# Reading a nanobody interface with a DUF1795 protein

The target is a DUF1795 domain-containing protein from Pseudomonadota.

Target sequence: MRKLLASLLSVFSIGAYAATEIKAPVFSLKLNGDWVAEKSDPDQFSYYSKAIDVGLTTSFVRMNAKPSDTERIANKLKEFRLAGENRAASEFNLRMTIADPIVVPFSKGHQVAYFGHDDHGRQFRYVGLVFPDKTINVYAESKTRSQGELEKIFNDLLKGLSFQ

Starting nanobody, numbered sequentially: DVQLVESGGGVVQPGGSLRLSCVASGYTISTYAMGWYRQAPGKEREKVAHIPFLGFTDYADSAKGRFTISRDESKNTVYLQMNSLRPEDTAAYYCRARLDVYGLDYWGQGTLVTVSS

In silico complex, binder last:
Amino acid sequence: MRKLLASLLSVFSIGAYAATEIKAPVFSLKLNGDWVAEKSDPDQFSYYSKAIDVGLTTSFVRMNAKPSDTERIANKLKEFRLAGENRAASEFNLRMTIADPIVVPFSKGHQVAYFGHDDHGRQFRYVGLVFPDKTINVYAESKTRSQGELEKIFNDLLKGLSFQ
Amino acid sequence: DVQLVESGGGVVQPGGSLRLSCVASGYTISTYAMGWYRQAPGKEREKVAHIPFLGFTDYADSAKGRFTISRDESKNTVYLQMNSLRPEDTAAYYCRARLDVYGLDYWGQGTLVTVSS
Repeated sequence: MRKLLASLLSVFSIGAYAATEIKAPVFSLKLNGDWVAEKSDPDQFSYYSKAIDVGLTTSFVRMNAKPSDTERIANKLKEFRLAGENRAASEFNLRMTIADPIVVPFSKGHQVAYFGHDDHGRQFRYVGLVFPDKTINVYAESKTRSQGELEKIFNDLLKGLSFQ
Repeated sequence: DVQLVESGGGVVQPGGSLRLSCVASGYTISTYAMGWYRQAPGKEREKVAHIPFLGFTDYADSAKGRFTISRDESKNTVYLQMNSLRPEDTAAYYCRARLDVYGLDYWGQGTLVTVSS
């Protein structure tokens, strides 16, 4: 009886059952946990984890730009993303607060980053990576996670990201 | 709120050309990823062409070299120029607008293209 209980308890190992991997032409993203695909387009991938109540959307765009253009393109991407958030807010009759929209360099280009929330309790976090040959977008949201919790989860998710 | 209206479908002979138009209302197309999809009888809807906010247009292998997607922001319109049409291009063609923030899709009602002698 004691051996059977110990055996049953050892069967539940979060993250040991399966790693979900998003494989796109220009990136991959390894996900640990109970991630389930919700929608799949050739260029956009949406997943949900019930255990942490986080929705994750990734997408990409192929480009042929010069390394010297990545800051300009990142600023255009920032404008596009903010306009899209405002349009979605209007579409759903929401008030959005978007904080710290920034464009910063990294070793291979420039990135766009921001976070925010709406008046229905949804938190969200975005990063867009701009390379000369592509952009990669990563967007996470939750109605139950705090800003600090979602930030930590988001940063952990990005550790699974790799490029080609 | 976003409405998409396709036009330009019809009956053409093999080797012919058609230009499909998709006029958007309610919002400007510059903030959407726009695309053309088609559905032949008894088949699933498939991507034909996609024009993202930035970057390259993307085509299905069956359309590459024959079809061209473009946009005219001043007319709030997306086009699909279809050349060298084949009988297997016969389908209902749908315009799609995608707002990535919320995974929202807007679809037109479709326009029929028939390629036959």

All structures and outcomes here are computed, with effects judged by a model's rating of the interface and none confirmed by experiment.

## Ring side chains across the CDRs

Step 1. What does P52S do in the binder's CDR2, where proline rests against target V61?

Prediction: It ranks worse than the starting design, which remains the reference. The model cannot place the binder reliably, perhaps because this sequence relies on proline's rigidity.

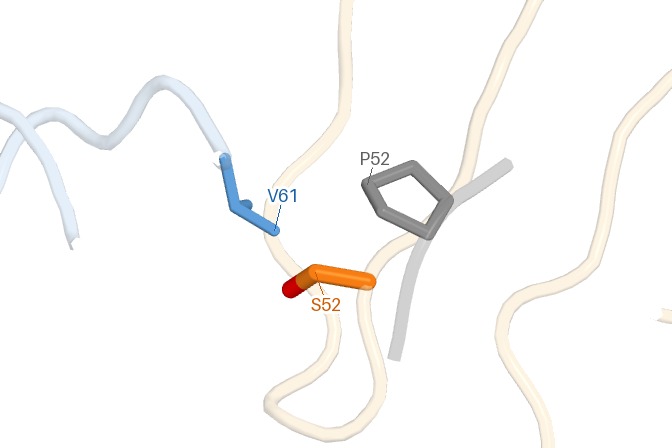
P52S beside target V61, with the old side chain gray, the new one orange and target residues blue. Dashes in these pictures mark polar contacts in a single prediction; the discussion ignores those that don't recur across predictions.

Step 2. Binder Y27, in CDR1, lies against target R87. How does Y27F fare?

Prediction: The substitution is tolerated, ranking about level, and is not kept. Phenylalanine only grazes R87, and binder R98 loses its packing on target Q44. The hydroxyl seems to contribute little.

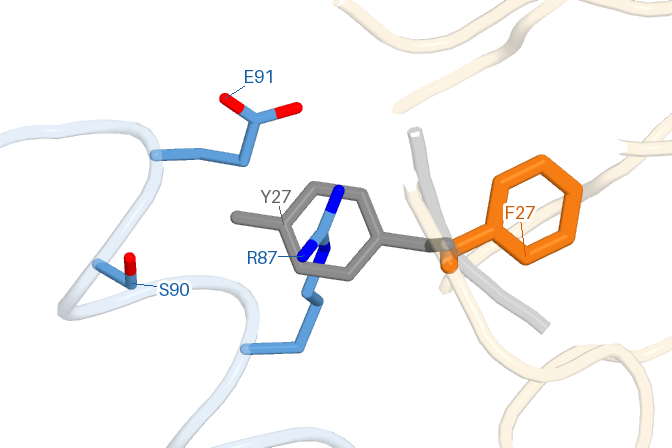
Y27F with target R87, S90 and E91.

Step 3. Binder Y106, in CDR3, hydrogen-bonds to target E91. What follows from Y106F?

Prediction: It is harmful and is dropped. No dependable binding arrangement emerges. Phenylalanine lacks the hydroxyl that bonds to E91, the likely cause.

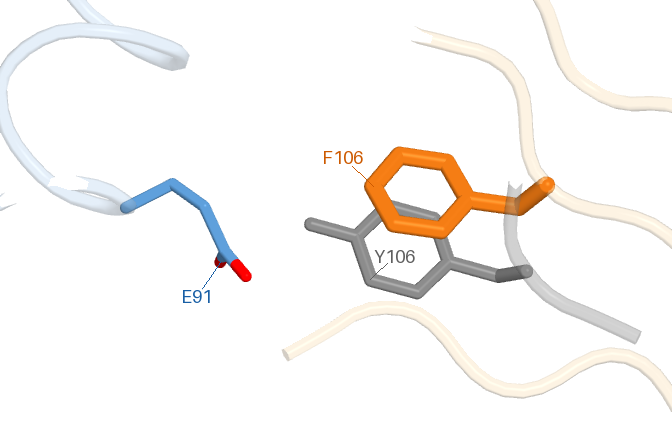
Y106F with target E91.

Step 4. What about T31N + F56Y? Binder T31 touches target R87, while binder F56 contacts target M63 and N64 and makes a backbone hydrogen bond with R62.

Prediction: The pair is inferior by the score, and the binder's position becomes uncertain. Added polarity may suit these packing sites poorly, but neither substitution can be singled out.

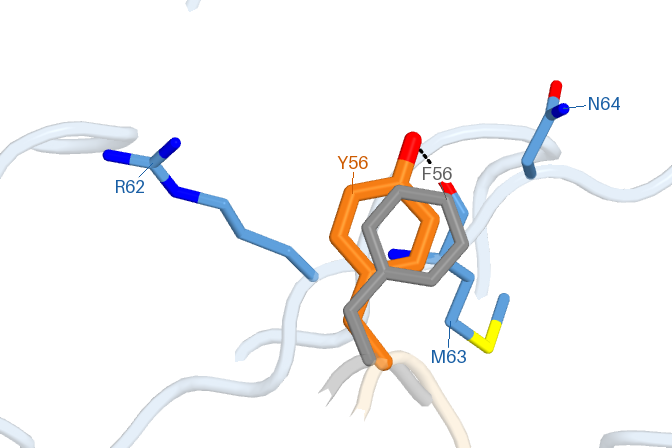
F56Y with target R62, M63 and N64.

Step 5. Binder Y32 leans on target R87, and binder F53 on target K76 and F80. What does Y32E + F53W bring?

Prediction: It ranks worse, without a trustworthy model of the complex. Glutamate could pair with R87 but gives up a ring, and tryptophan may be too bulky. Either could be responsible, and the starting design stays.

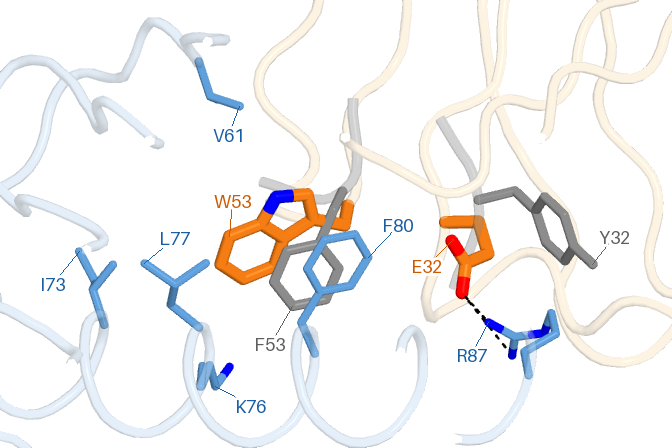
Y32E + F53W with target V61, I73, K76, L77, F80 and R87.

## CDR3 and the charged contacts

Step 6. In CDR3, binder Y102 sits on target A88, and binder G103 lies at the fringe of target K39 and Q44. How does Y102R + G103P compare?

Prediction: The pair is advantageous and becomes the reference. Binder R102 contacts target A88, F92 and R122, despite sharing R122's charge, while P103 brushes target S46 and T57. Arginine's reach or a loop stiffened by proline could explain the gain.

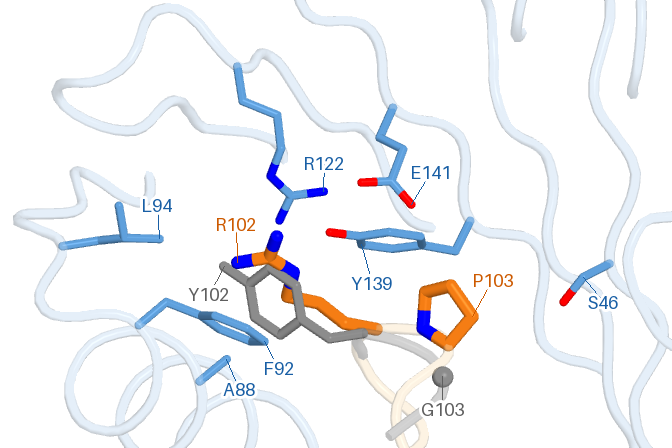
Y102R + G103P with target S46, A88, F92, L94, R122, Y139 and E141.

Step 7. Binder R98 forms a salt bridge with target D43 and rests on Q44. What is the effect of R98Y?

Prediction: It is very damaging and is discarded. The model finds no convincing placement, probably because a neutral ring cannot replace a positive charge beside this acidic patch.

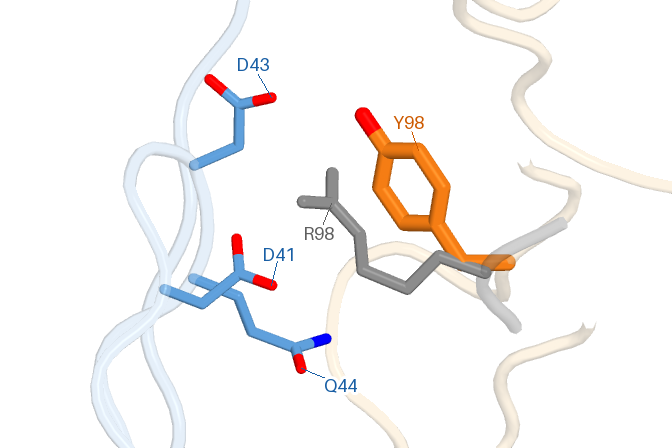
R98Y with target D41, D43 and Q44.

Step 8. Binder D58 pairs with target R62, and binder D105 with target K39, close to the like-charged target D41. What happens with D58E + D105E?

Prediction: The design ranks worse, so both aspartates stay. Binder E105 keeps its salt bridge, but E58 hardly reaches R62. Binder F56 gains contacts with target R62 and N64, while binder T31 and F53 lose target R87 and I73, respectively. The longer acids may shift the fit, though their effects are not separated.

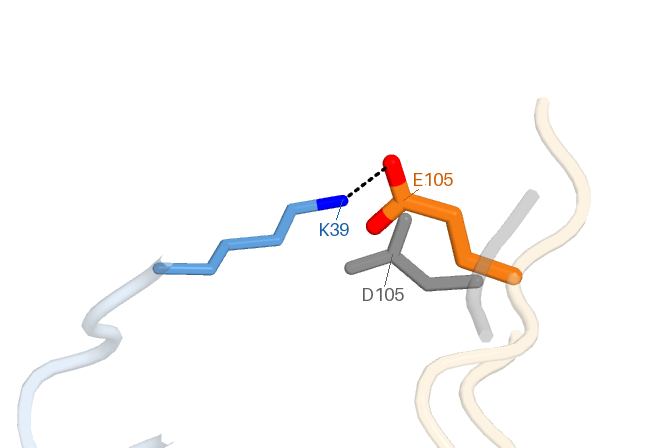
D105E with target K39.

Step 9. Binder R96, at the base of CDR3, makes a salt bridge with target D41 near the positive K39. How does R96P rank?

Prediction: It ranks far worse, and the binding geometry is left unresolved. Proline removes the charge and constrains the backbone, either of which could be costly. R96 stays.

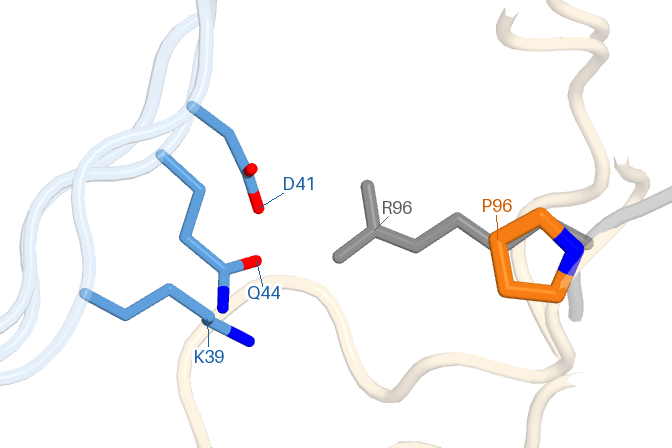
R96P with target K39, D41 and Q44.

## Around the target's F80 helix

Step 10. Binder A33, in CDR1, makes only slight contact with target F80. What comes of A33I?

Prediction: It is helpful and joins the reference. Isoleucine itself only skims target D43 and F80. However, binder R98 trades packing for a hydrogen bond with target Q44, and binder D100 gains a hydrogen bond to target S59 and packing on F80. Binder V101 leaves target G84, and binder D1 moves away from the like-charged target E91. The larger side chain may act indirectly by settling CDR3.

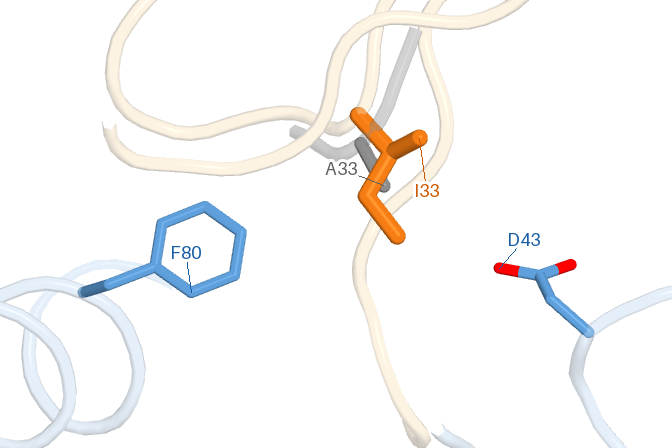
A33I with target D43 and F80.

Step 11. Binder L99 nestles against G84, R87 and A88 of the target helix. What does L99H do?

Prediction: It is strongly harmful and is not retained. The model offers no firm placement. The small glycine and alanine leave a shallow surface that probably suits leucine better than a polar ring.

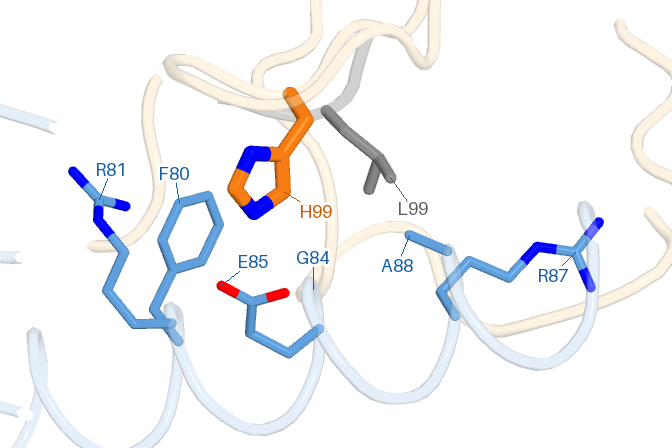
L99H with target F80, R81, G84, E85, R87 and A88.

Step 12. How does L99W + V101L fare? Binder L99 lies on that same helix, while binder V101 touches target T57, R81 and Y139 and makes a backbone hydrogen bond to Q44.

Prediction: The pair is far inferior by the score, and the docking is unreliable. Both side chains grow, so crowding is plausible at either site. The reference is unchanged.

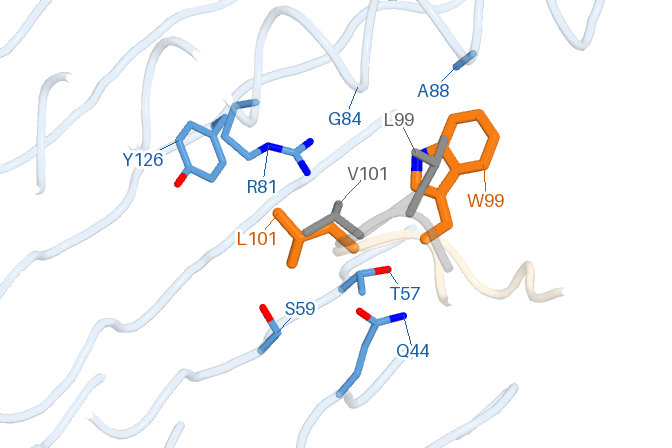
L99W + V101L with target Q44, T57, S59, R81, G84, A88 and Y126.

## The V61 patch and the CDR3 polar network

Step 13. In the reference, binder F56 contacts target M63. What is the result of F56L?

Prediction: It ranks worse and is set aside. Leucine still touches M63, and binder D1 again approaches target E91. The contacts explain little, though a broad ring may cover this patch better.

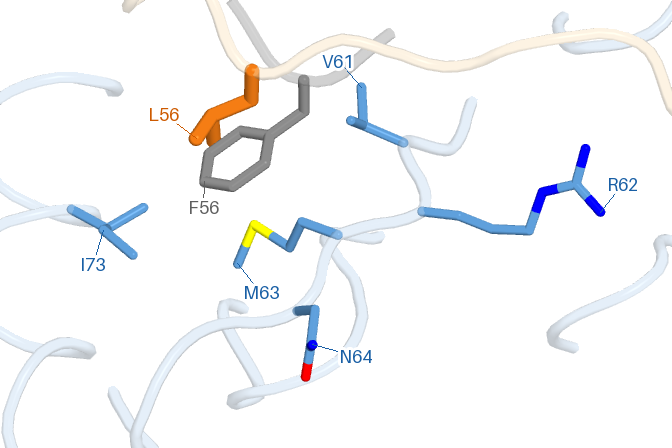
F56L with target V61, R62, M63, N64 and I73.

Step 14. Binder P52 still rests on target V61. What does P52S do now that the reference carries A33I + Y102R + G103P?

Prediction: This time it is advantageous and is carried forward. Serine only lightly touches target V61 and F80, but binder F56 gains packing on target V61 and I73. Binder R96 also nears target K39. A freer CDR2 may let F56 settle in, a benefit that, given step 1, apparently depends on the other substitutions.

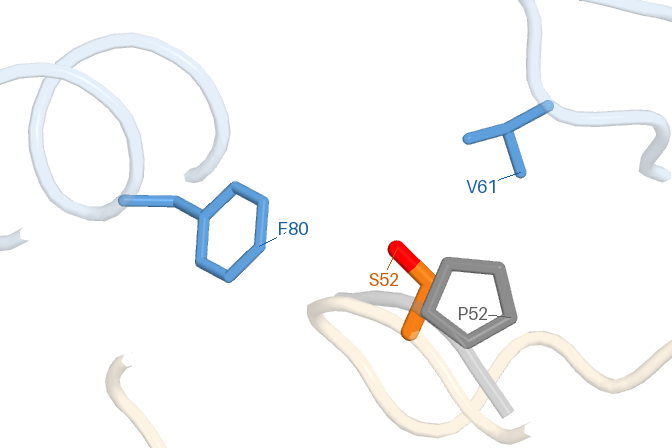
P52S with target V61 and F80.

Step 15. Binder Y27 lies on target R87, and binder F56 now covers target V61, M63 and I73. What follows from Y27W + F56G?

Prediction: The pair is severely damaging and is dropped. Tryptophan keeps the R87 contact, but glycine merely grazes target R62, and binder F53 loses target V61, I73 and T135. New contacts from binder S52 to target V61 and binder R98 to target D41 do not compensate. A disrupted hydrophobic cluster is the likeliest explanation, although F56G is not tested alone.

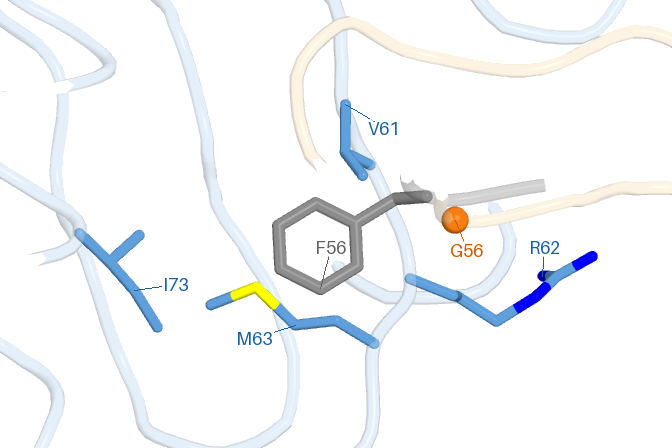
F56G with target V61, R62, M63 and I73.

Step 16. Binder R96 pairs with target D41. Binder D100 hydrogen-bonds to target S59 and N137, touches F80 and makes a backbone hydrogen bond to R81. How does R96Y + D100N compare?

Prediction: It ranks far worse and is not kept. Binder Y96 makes a hydrogen bond to D41 in place of the salt bridge, and N100 keeps F80 and R81 but loses S59 and N137. Binder R98 gives up target D41 and D43, while binder K47 and H50 pick up D43. Removing both charges probably unsettles the polar network, with each one's share unknown.

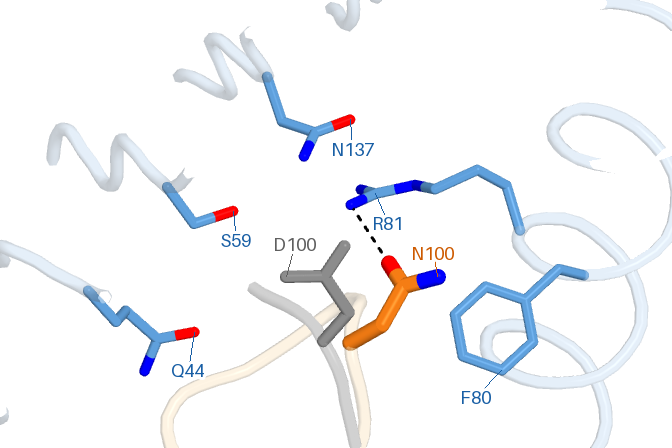
D100N with target Q44, S59, F80, R81 and N137.

## The whole interface

The best design carries A33I + P52S + Y102R + G103P. It ranks far better than the start, and its interface is predicted with confidence.

Final sequence: DVQLVESGGGVVQPGGSLRLSCVASGYTISTYIMGWYRQAPGKEREKVAHISFLGFTDYADSAKGRFTISRDESKNTVYLQMNSLRPEDTAAYYCRARLDVRPLDYWGQGTLVTVSS

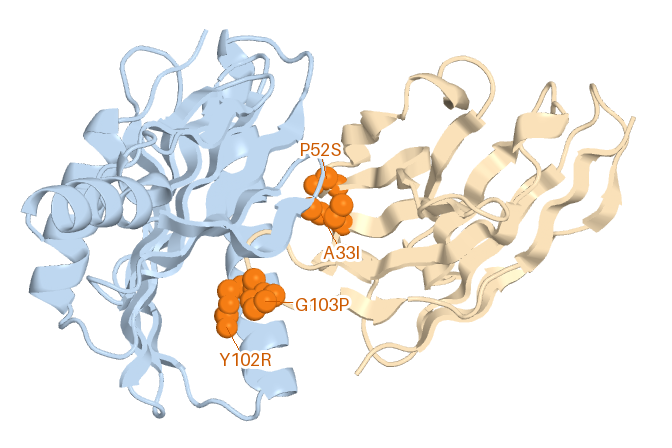
The final complex, with the target pale blue, the binder pale orange and side chains that differ from the start as orange spheres.

The predictions favor arginines at binder positions 96 and 98, facing target D41 and D43. They also favor short acids at 58 and 105 for target R62 and K39, and at 100 for S59 and N137, although these are only tested in paired substitutions.

Along the target helix, the preferred residues are leucine at binder 99 over G84 and A88, and tyrosine at 106, whose hydroxyl reaches E91. Binder R102, introduced together with P103, ends up in a salt bridge with target E85. Phenylalanines at binder 53 and 56 cover the hydrophobic patch around target V61 and I73. Isoleucine at 33 seems to support the fit indirectly, as does serine at 52, but only in the later background.

The modelled results argue against removing the CDR3 charges, putting rings at 99, shrinking 56 or losing the hydroxyl at 106.